# Fitting a minibinder to the ribonuclease VapC

The surface this binder covers on VapC, a ribonuclease from Haloarculaceae, is built mostly from helices, with hydrophobic patches lying among charged and polar side chains. A 90-residue minibinder lays three of its own helices across it.

Target sequence: MILDACFLIDLLEGDDAAVAKLDEISDDLLVVPTLVYTEVAVGIDPETAAGKRFEEIMDGIPLAPYDGEATRHAVDVQRDLQSRGERIGAVDAMIAGIALARGEPIVTRNAGEFARTPVRVSPY

Starting binder: AGSDPEELVAAIFEAFPDAFFDYLFLLYLALNGDDDGDDDDDDDDDDDDELREAFRNSDDYQDEYDDFQEDFRDDFQDLFPALRRLSREG

Modelled complex:
């Protein structure tokens, strides 16, 4: 299960749907892309309660790198979408590339962002 | 000073300079590849390094990079209000 930035932020805010989703998938292998981790972390002061809560959430969740295999998948997705005039955001394409390289779904509240890609989504 | 969203976006880009470049370069090749057959078909890895450098110095790269930064900045600004609320929880 690949976790996106919106899911992490919703967890930090105590969103009921995100909390329930985390409980549902707690027995699955969870992973956070390093790009997603950085998006959240640059906006949070680690000395605050939210920063400590973020560290607690991330404890035991491995980070997934954006590597050459993920890049090839991201390019394939975006090239296909652009041939139909349906190009997506580059960050979404890169996250889709990681998910395809690993053969895992993305946990997101924005299933529509990935609907035109071959990526499976696990919405909340 | 300190909570400037442009500064935060720049920090993200500095953390992943090769990832963003590699994505843009390989996408550029995929979209603008010459399949005419009158170009060389050599699969020489040394040519790859020269193409990367030529792309890095091209107007096409600069245009794609600027578009990518604007898109990322817009997406990050959607997350920014929640991040600021969380940062004030102390």
């Amino acid at each position: 299960m690949i976790l996106d930035a919106c899911f992490l932020i919703d967890l930090l805010e105590g969103d009921d749907a995100a909390v329930a989703k985390l409980d549902e998938i707690s027995d699955d292998l969870l992973v956070v892309p390093t790009l997603v981790y950085t998006e959240v972390a640059v906006g949070i002061d680690p000395e605050t309660a939210a920063g400590k809560r973020f560290e607690e959430i991330m404890d035991g969740i491995p980070l997934a790198p954006y590597d050459g295999e993920a890049t090839r998948h991201a390019v394939d997705v975006q090239r296909d979408l652009q041939s139909r005039g349906e190009r997506i955001g580059a960050v979404d394409a890169m996250i889709a590339g990681i998910a395809l390289a690993r053969g895992e779904p993305i946990v997101t509240r924005n299933a529509g962002e990935f609907a035109r890609t071959p990526v499976r989504v696990s919405p909340y | 000073a300190g909570s400037d969203p442009e500064e935060l976006v720049a920090a993200i880009f500095e953390a992943f300079p090769d990832a963003f470049f590699d994505y843009l370069f390989l996408l550029y090749l995929a979209l603008n590849g010459d399949d005419d057959g009158d170009d060389d078909d050599d699969d020489d890895d040394d040519d790859d390094d020269e193409l990367r450098e030529a792309f890095r110095n091209s107007d096409d790269y600069q245009d794609e990079y600027d578009d990518f930064q604007e898109d990322f900045r817009d997406d990050f600004q959607d997350l920014f209000p929640a991040l600021r609320r969380l940062s004030r929880e102390g």

Every structure and effect here is computed, by comparing predicted complexes, and none is measured. Each variant is built on and judged against the reference, the best design so far. Mutations always belong to the binder.

## 1. What do A30W, L31T and R85K do together?

Binder A30 and L31 rest against target R79, with L31 also reaching Q82, while binder R85 forms a salt bridge with target E13. The variant comes out behind in the prediction. It cannot be placed reliably, so crowding by tryptophan and lost leucine contact are only possible explanations.

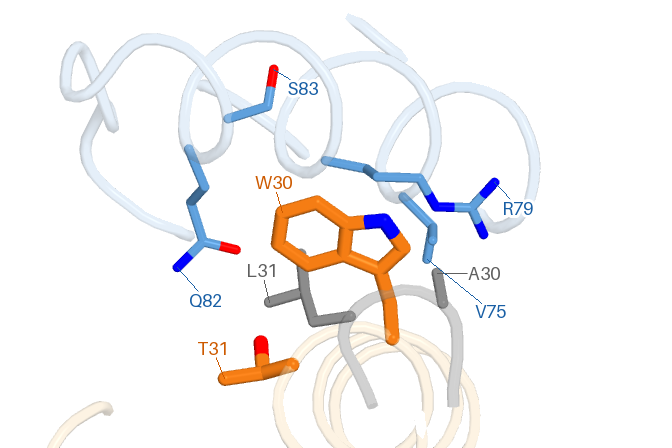
A30W and L31T near target V75, R79, Q82 and S83, with old side chains gray, new ones orange and target residues blue. These views use one predicted model apiece and draw its polar contacts as dashes; the discussion ignores those that don't recur across predictions.

## 2. How does E89D affect the binder's far end?

Binder E89 forms a salt bridge with target R53. Shortening it is predicted to be neutral, and the reference stays. Aspartate keeps the charge but holds no steady contact, suggesting that this peripheral bridge contributes little.

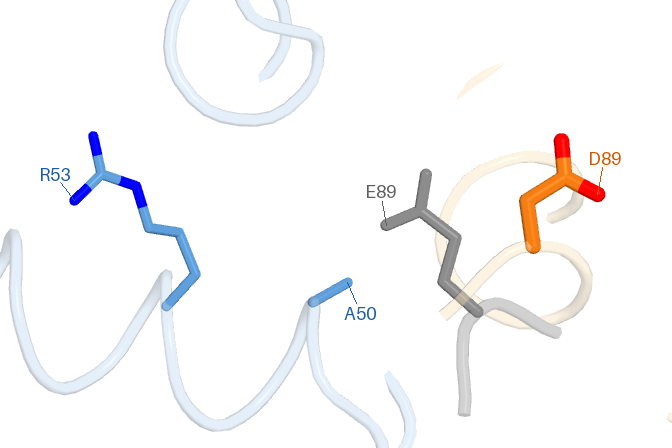
E89D beside target A50 and R53.

## 3. What comes of Y23T, L26H, F72N and G90L?

Binder Y23 lies among target A74, V75, A90, A93 and M94 and hydrogen-bonds to Q78. Binder F72 contacts target E39 and V91, while binder L26 grazes target T71 and V75, and binder G90 grazes target T48.

The modelled interaction gets much weaker, with no dependable placement. Replacing two aromatic rings with small polar groups probably removes important packing.

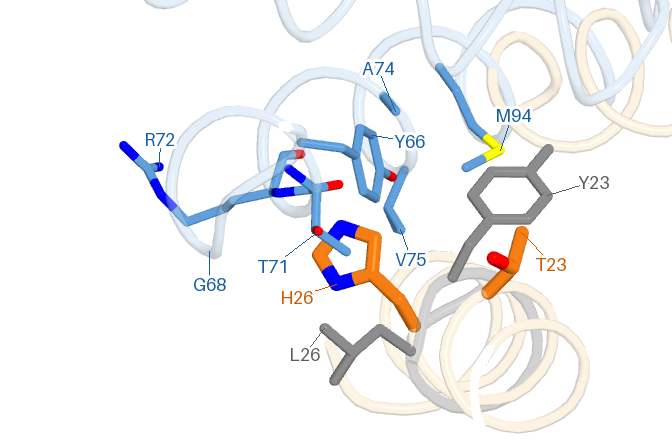
Y23T and L26H, laid onto the reference pose, near target Y66, T71, A74, V75 and M94.

## 4. How does the first helix respond to I12F?

Binder I12 touches target E39 and V42. The variant is predicted to bind more tightly, and becomes the reference.

The ring gives up V42 but spans target L35, T38, E39 and V91, apparently filling space that isoleucine leaves open. Binder F20 also gains target L35, and binder F68 gains target V91 and M94, although binder S87 loses its hydrogen bond to the backbone of target G43.

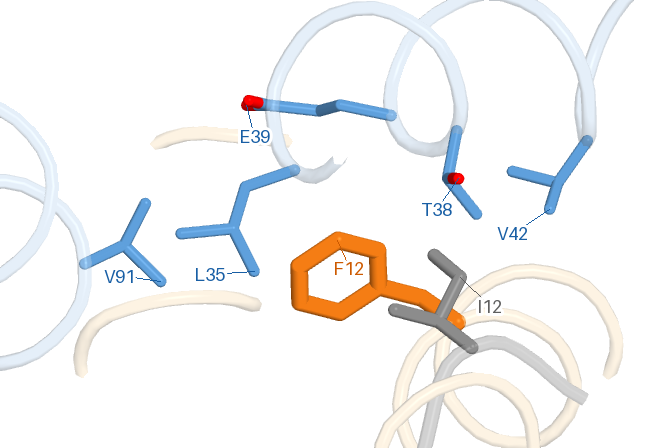
I12F among target L35, T38, E39, V42 and V91.

## 5. What happens with L83F?

Binder L83, on the fourth helix, sits against target I9, G43 and I44. The mutation is predicted to be beneficial and is carried forward.

Phenylalanine keeps those partners and adds target V40, while binder L79 shifts from target C6 to E39. Glycine has no side chain, so the target probably has room at G43 for a broad, flat ring.

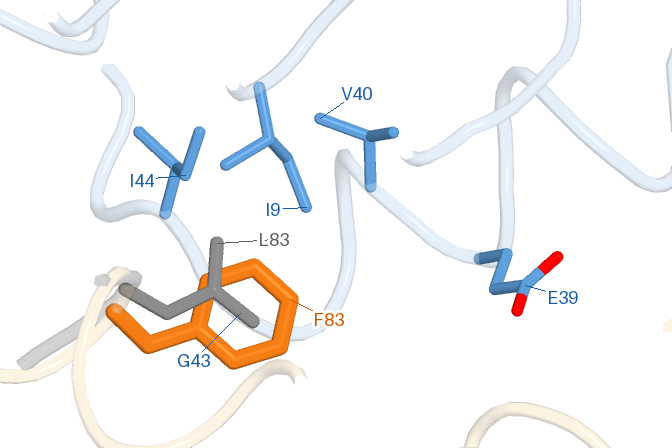
L83F with target I9, E39, V40, G43 and I44.

## 6. How do Y23Q, F68Y and R85K fare?

Binder Y23 and F68 share target A90 and M94, and binder R85 pairs with target E13. This combination falls far behind in the prediction, and its position on the target is uncertain. Both Y23Q and F68Y add polarity at a hydrophobic patch, a plausible cost that cannot be assigned to either alone.

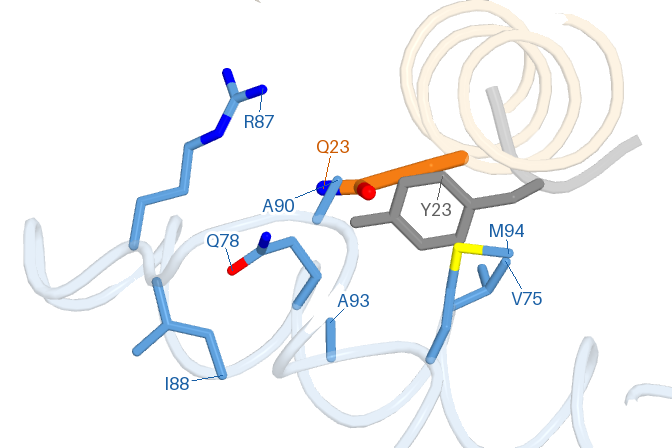
Y23Q, overlaid on the reference pose, near target V75, Q78, A90, A93 and M94.

## 7. What does L31Q do beside polar neighbors?

Binder L31 leans on target R79 and Q82. With glutamine, the design is predicted to bind more weakly.

The amide hydrogen-bonds to target Q82, and binder L26 settles against target T71, but the leucine's packing is gone. Long polar side chains have nonpolar stems, and covering them seems worth more here than a hydrogen bond that competes with water.

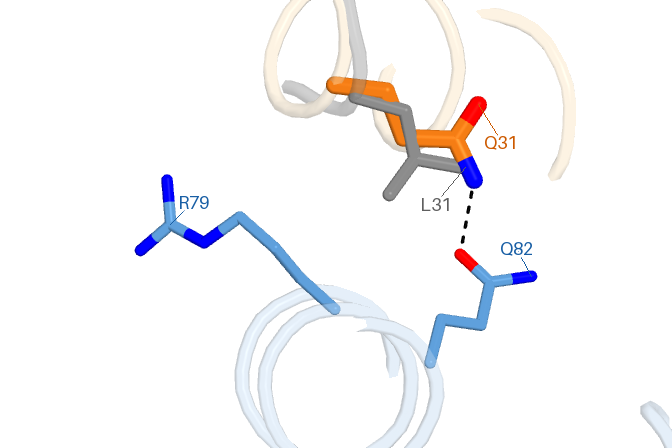
L31Q next to target R79 and Q82.

## 8. What is the effect of Y23R?

Binder Y23 covers target A74, A90, A93 and M94 and hydrogen-bonds to Q78. This single mutation is predicted to be strongly deleterious, leaving no credible binding arrangement. Arginine is long enough for the site, but probably pays heavily for bringing a charge among alanines and methionine.

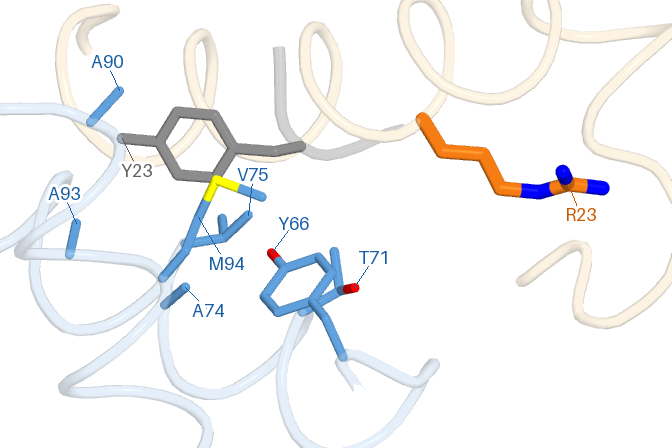
Y23R, superposed on the reference pose, with target Y66, A74, V75, A90, A93 and M94.

## 9. Where do L8N, E64V, F83G and E89D lead?

Binder L8 touches target V42, and binder F83 covers target I9, V40, G43 and I44. Binder E64 and E89 form salt bridges with target R87 and R53, respectively. The modelled interaction gets weaker.

N8 still touches target V42, but the other new residues hold no steady contact. Binder D71 takes over target R87, and binder R85 loses target E13. Glycine removes the ring and tends to loosen helices, making F83G a likely contributor.

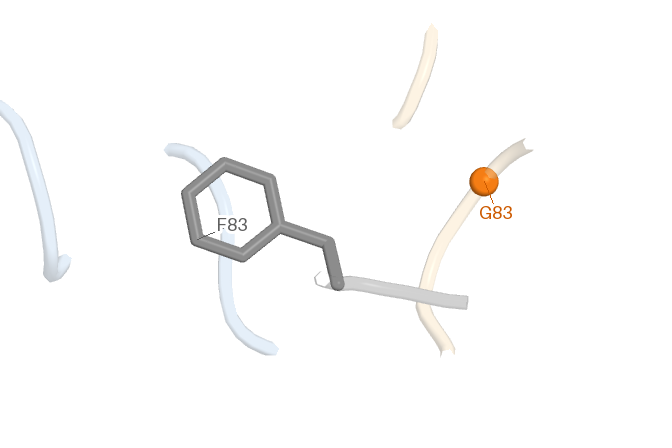
F83G, with the old binder laid onto the new pose and no target residue close enough to draw.

## 10. What follows from F16H, F68M and R85N?

Binder F16, in a loop, meets target T34, L35 and T38. Binder F68 touches target A90, V91 and M94, and binder R85 bridges to target E13. The variant comes out ahead in the prediction, and all three mutations enter the reference.

H16 keeps the old contacts and adds a hydrogen bond to target T38, so a polar ring appears to suit this threonine-lined spot. M68 retains only target A90, and N85 just brushes target E13. The gain belongs to the set.

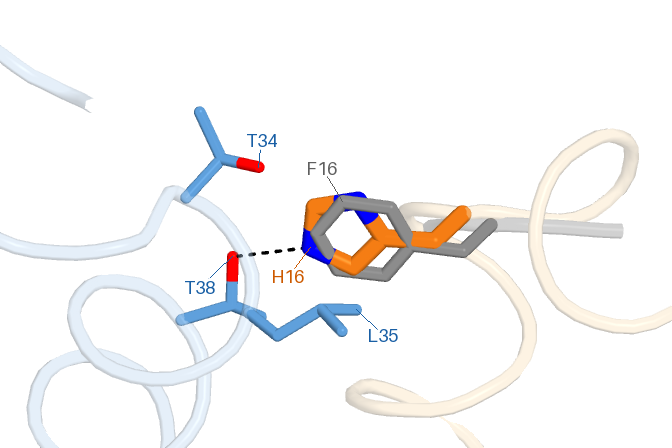
F16H against target T34, L35 and T38.

## 11. How does the interface take D22R, L79Y and N85R?

Binder L79 lies against target I9 and E39, while binder D22 and N85 only skim target T71 and E13, respectively. Predicted binding is much weaker, and no reliable complex emerges. Earlier references accommodate R85, so suspicion falls more on the bulky tyrosine or the charge reversal at 22.

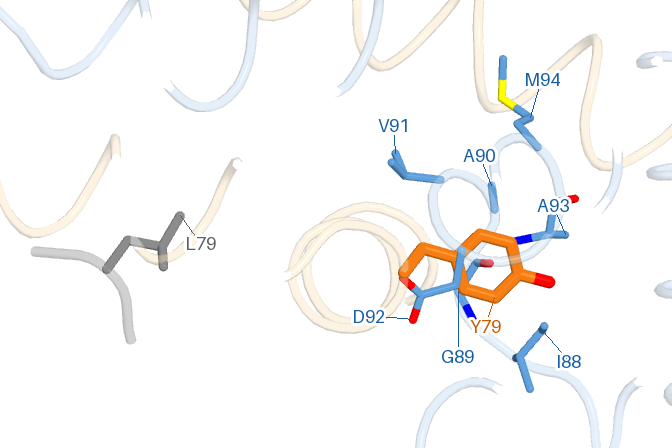
L79Y, laid onto the reference pose, near target G89, A90, V91, D92 and M94.

## 12. What does reversing a charge with D75R do?

Binder D75 sits close to target D92 and E113, which share its negative charge. The prediction is essentially unchanged, and the mutation is not kept.

Yet arginine forms salt bridges with target D4, E39, D92 and E113. The cost of stripping water from these charged groups may cancel the attraction, though the contacts alone do not explain the tie.

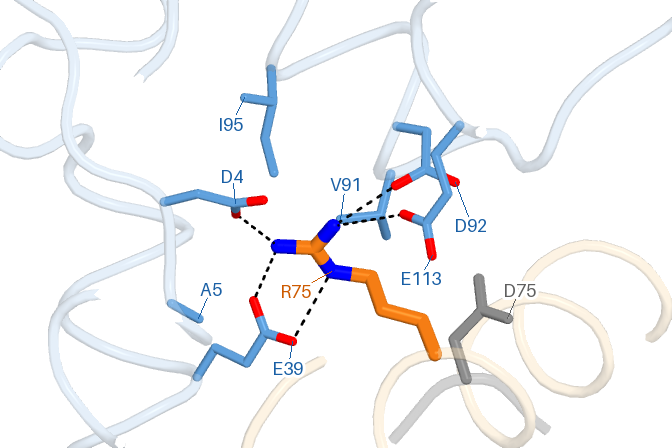
D75R among target D4, E39, D92 and E113.

## 13. What do A19L, Y23E, L26V and L86G change?

Binder A19 touches target Y66, binder Y23 fills the patch around target A93, and binder L26 meets target T71. Binder L86 contacts target L12, E13 and A50.

The combination is predicted to be strongly deleterious, with no trustworthy pose. Glutamate may repeat arginine's problem of a charge in a nonpolar site, while glycine removes the side chain at 86.

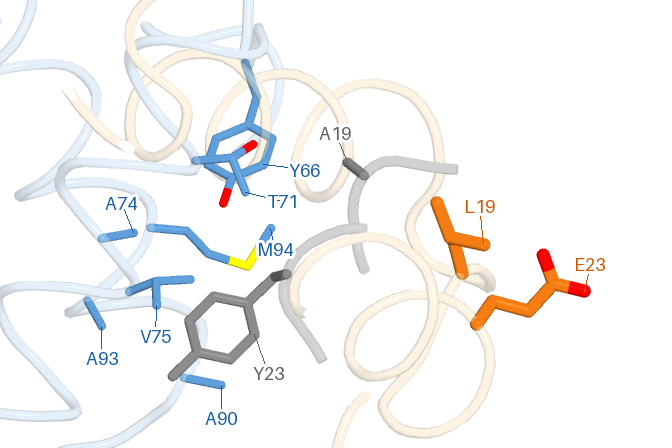
Y23E and A19L, overlaid on the reference pose, near target Y66, T71, A74, V75 and M94.

## 14. What happens with L8A, F12I, A19D and L79Y?

Binder L8 touches target V42, and binder F12 spans target L35, T38, E39 and V91. Binder A19 meets target Y66, and binder L79 meets target I9 and E39.

The variant lands far behind in the prediction and cannot be docked with certainty. Undoing I12F probably costs something, but the starting design docks with isoleucine, so the other mutations likely contribute.

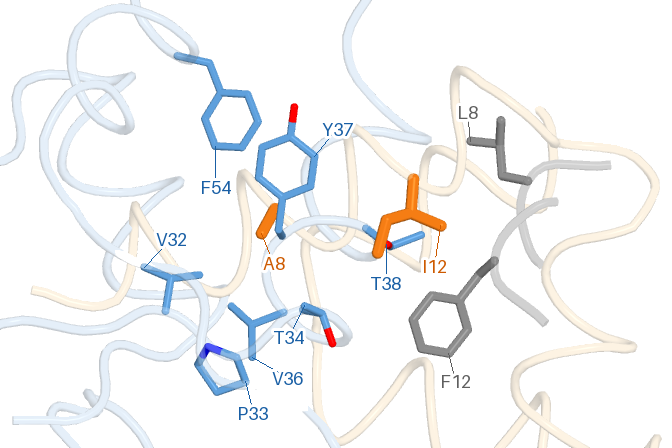
F12I and L8A, superposed on the reference pose, near target T34, V36, Y37 and T38.

## 15. How do A19V, L27W, N85S and L86F play out?

Binder A19 contacts target Y66, and binder L27 contacts target V75 and Q78. Binder N85 grazes target E13, which binder L86 touches along with target L12 and A50.

The modelled interaction weakens sharply, and the placement is unresolved. Three side chains grow at existing contacts, so crowding is a reasonable guess.

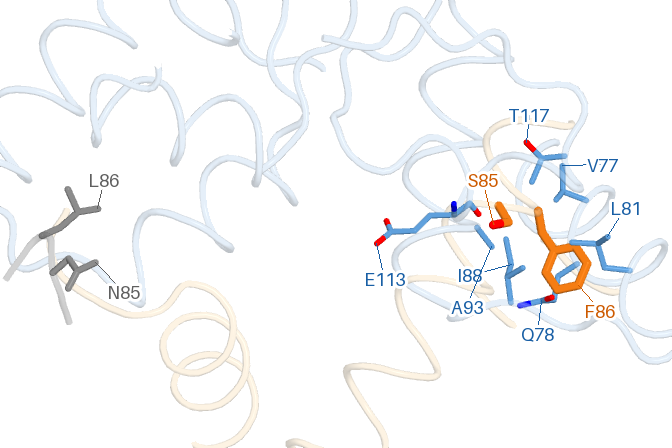
L86F and N85S, laid onto the reference pose, near target V77, Q78, L81 and I88.

## 16. What results from A11D, F20K, L26I and F83K?

Binder A11 brushes target V42, and binder L26 touches target T71. Binder F20 covers target L35 and M94, while binder F83 covers target I9, G43 and I44.

This design is predicted to bind far more weakly, without a convincing pose. VapC has plenty of acidic residues, but these lysines replace rings facing nonpolar ones, a likely mismatch.

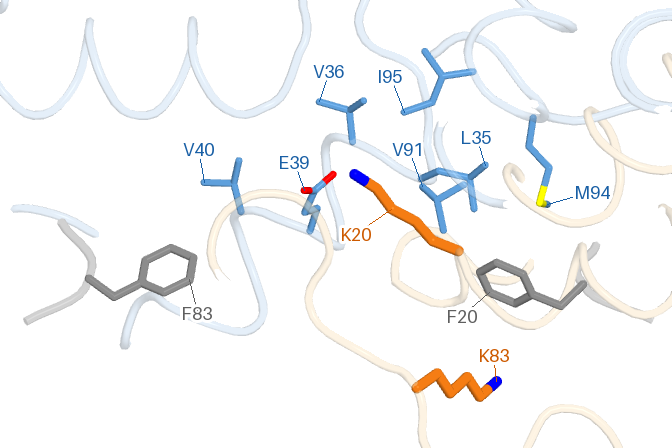
F83K and F20K, overlaid on the reference pose, near target L35, E39, V40, V91 and M94.

## 17. What does M68F do on its own?

Binder M68 touches target A90. Restoring the original phenylalanine is predicted to be strongly deleterious.

The binder shifts, and the ring meets target V91 instead. Binder F72 loses that valine, and binder F83 loses target I9 and I44. Since earlier references accommodate F68, the advantage of flexible methionine probably depends on the accompanying mutations.

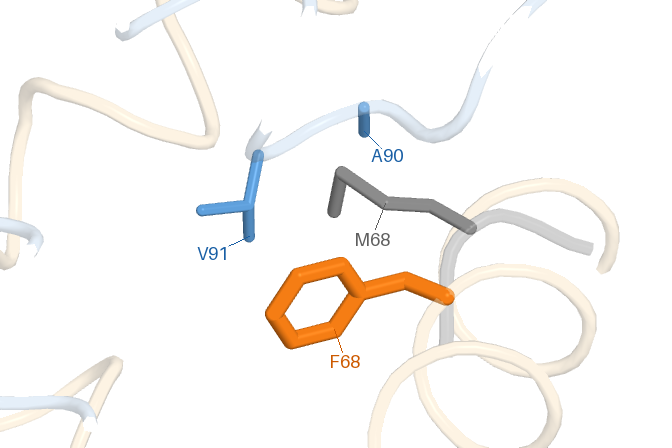
M68F beside target A90 and V91.

## 18. How do A1G, Y23F, A82S and S87N combine?

Binder A1 and S87 have no steady partners, and binder A82 skims target I9 and E13. Binder Y23 occupies its hydrophobic patch and hydrogen-bonds to target Q78. The modelled interaction gets stronger, and the variant becomes the reference.

F23 loses that hydrogen bond but keeps the patch and also contacts target V75 and Q78, suggesting that the ring matters more than the hydroxyl. S82 hydrogen-bonds to target E13. N87 hydrogen-bonds to the target backbone at G43 and D45 and touches I44, while G1 grazes target D45. No mutation can be credited separately.

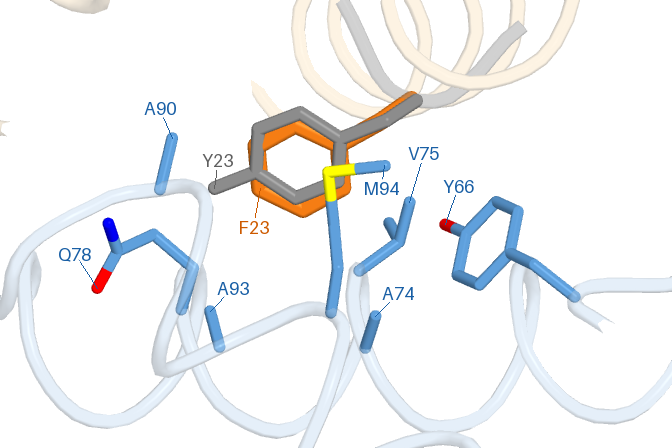
Y23F among target A74, V75, Q78, A90, A93 and M94.

## 19. What is the outcome of E64Q, M68F and F76H?

Binder E64 bridges to target R87, binder M68 touches target A90, and binder F76 rests on target E39 and V42. The variant comes out far behind in the prediction.

F68 reaches target A90, V91 and M94, and H76 hydrogen-bonds to target E39, but the contacts with target R87 and V42 disappear. Binder L79 and N85 also lose target E39 and E13, respectively. These losses may outweigh the gains, and M68F already carries a predicted cost on its own.

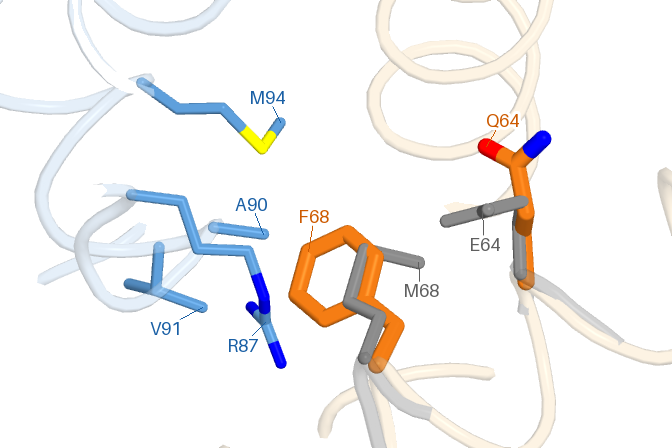
M68F and E64Q with target R87, A90, V91 and M94.

## What VapC wants from a binder

The best design is variant 18, far ahead of the start in the prediction and with a confidently modelled interface. It carries A1G, I12F, F16H, Y23F, F68M, A82S, L83F, R85N and S87N.

Final binder: GGSDPEELVAAFFEAHPDAFFDFLFLLYLALNGDDDGDDDDDDDDDDDDELREAFRNSDDYQDEYDDMQEDFRDDFQDLFPSFRNLNREG

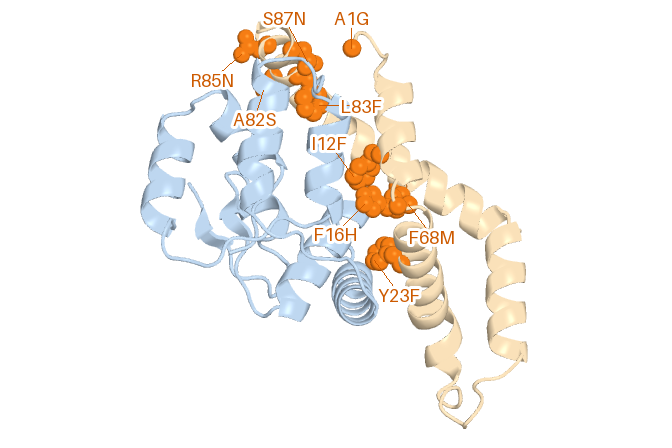
The final complex, with the target pale blue, the binder pale orange and side chains that differ from the start as orange spheres.

The predictions favor aromatic rings at three binder positions: 12 against target L35 and V91, 23 on the patch around target A93 and M94, and 83 over target I9, G43 and I44. Single mutations support each. They also favor leucine at 31 and, in the final setting, methionine at 68. Binder F20, L27, F72, F76, L79 and L86 supply further hydrophobic contact, though none is tested alone.

Neutral hydrogen-bonding side chains appear in the favored combinations: histidine at 16 for target T38, serine at 82 and asparagine at 85 for target E13, and asparagine at 87 for the target backbone at G43 and D45.

Salt bridges count for less where tested alone, since neither losing one at 89 nor adding them at 75 moves the prediction appreciably. Above all, the predictions argue against putting charged or small polar residues at 23, and against trading established hydrophobic packing for polar contacts.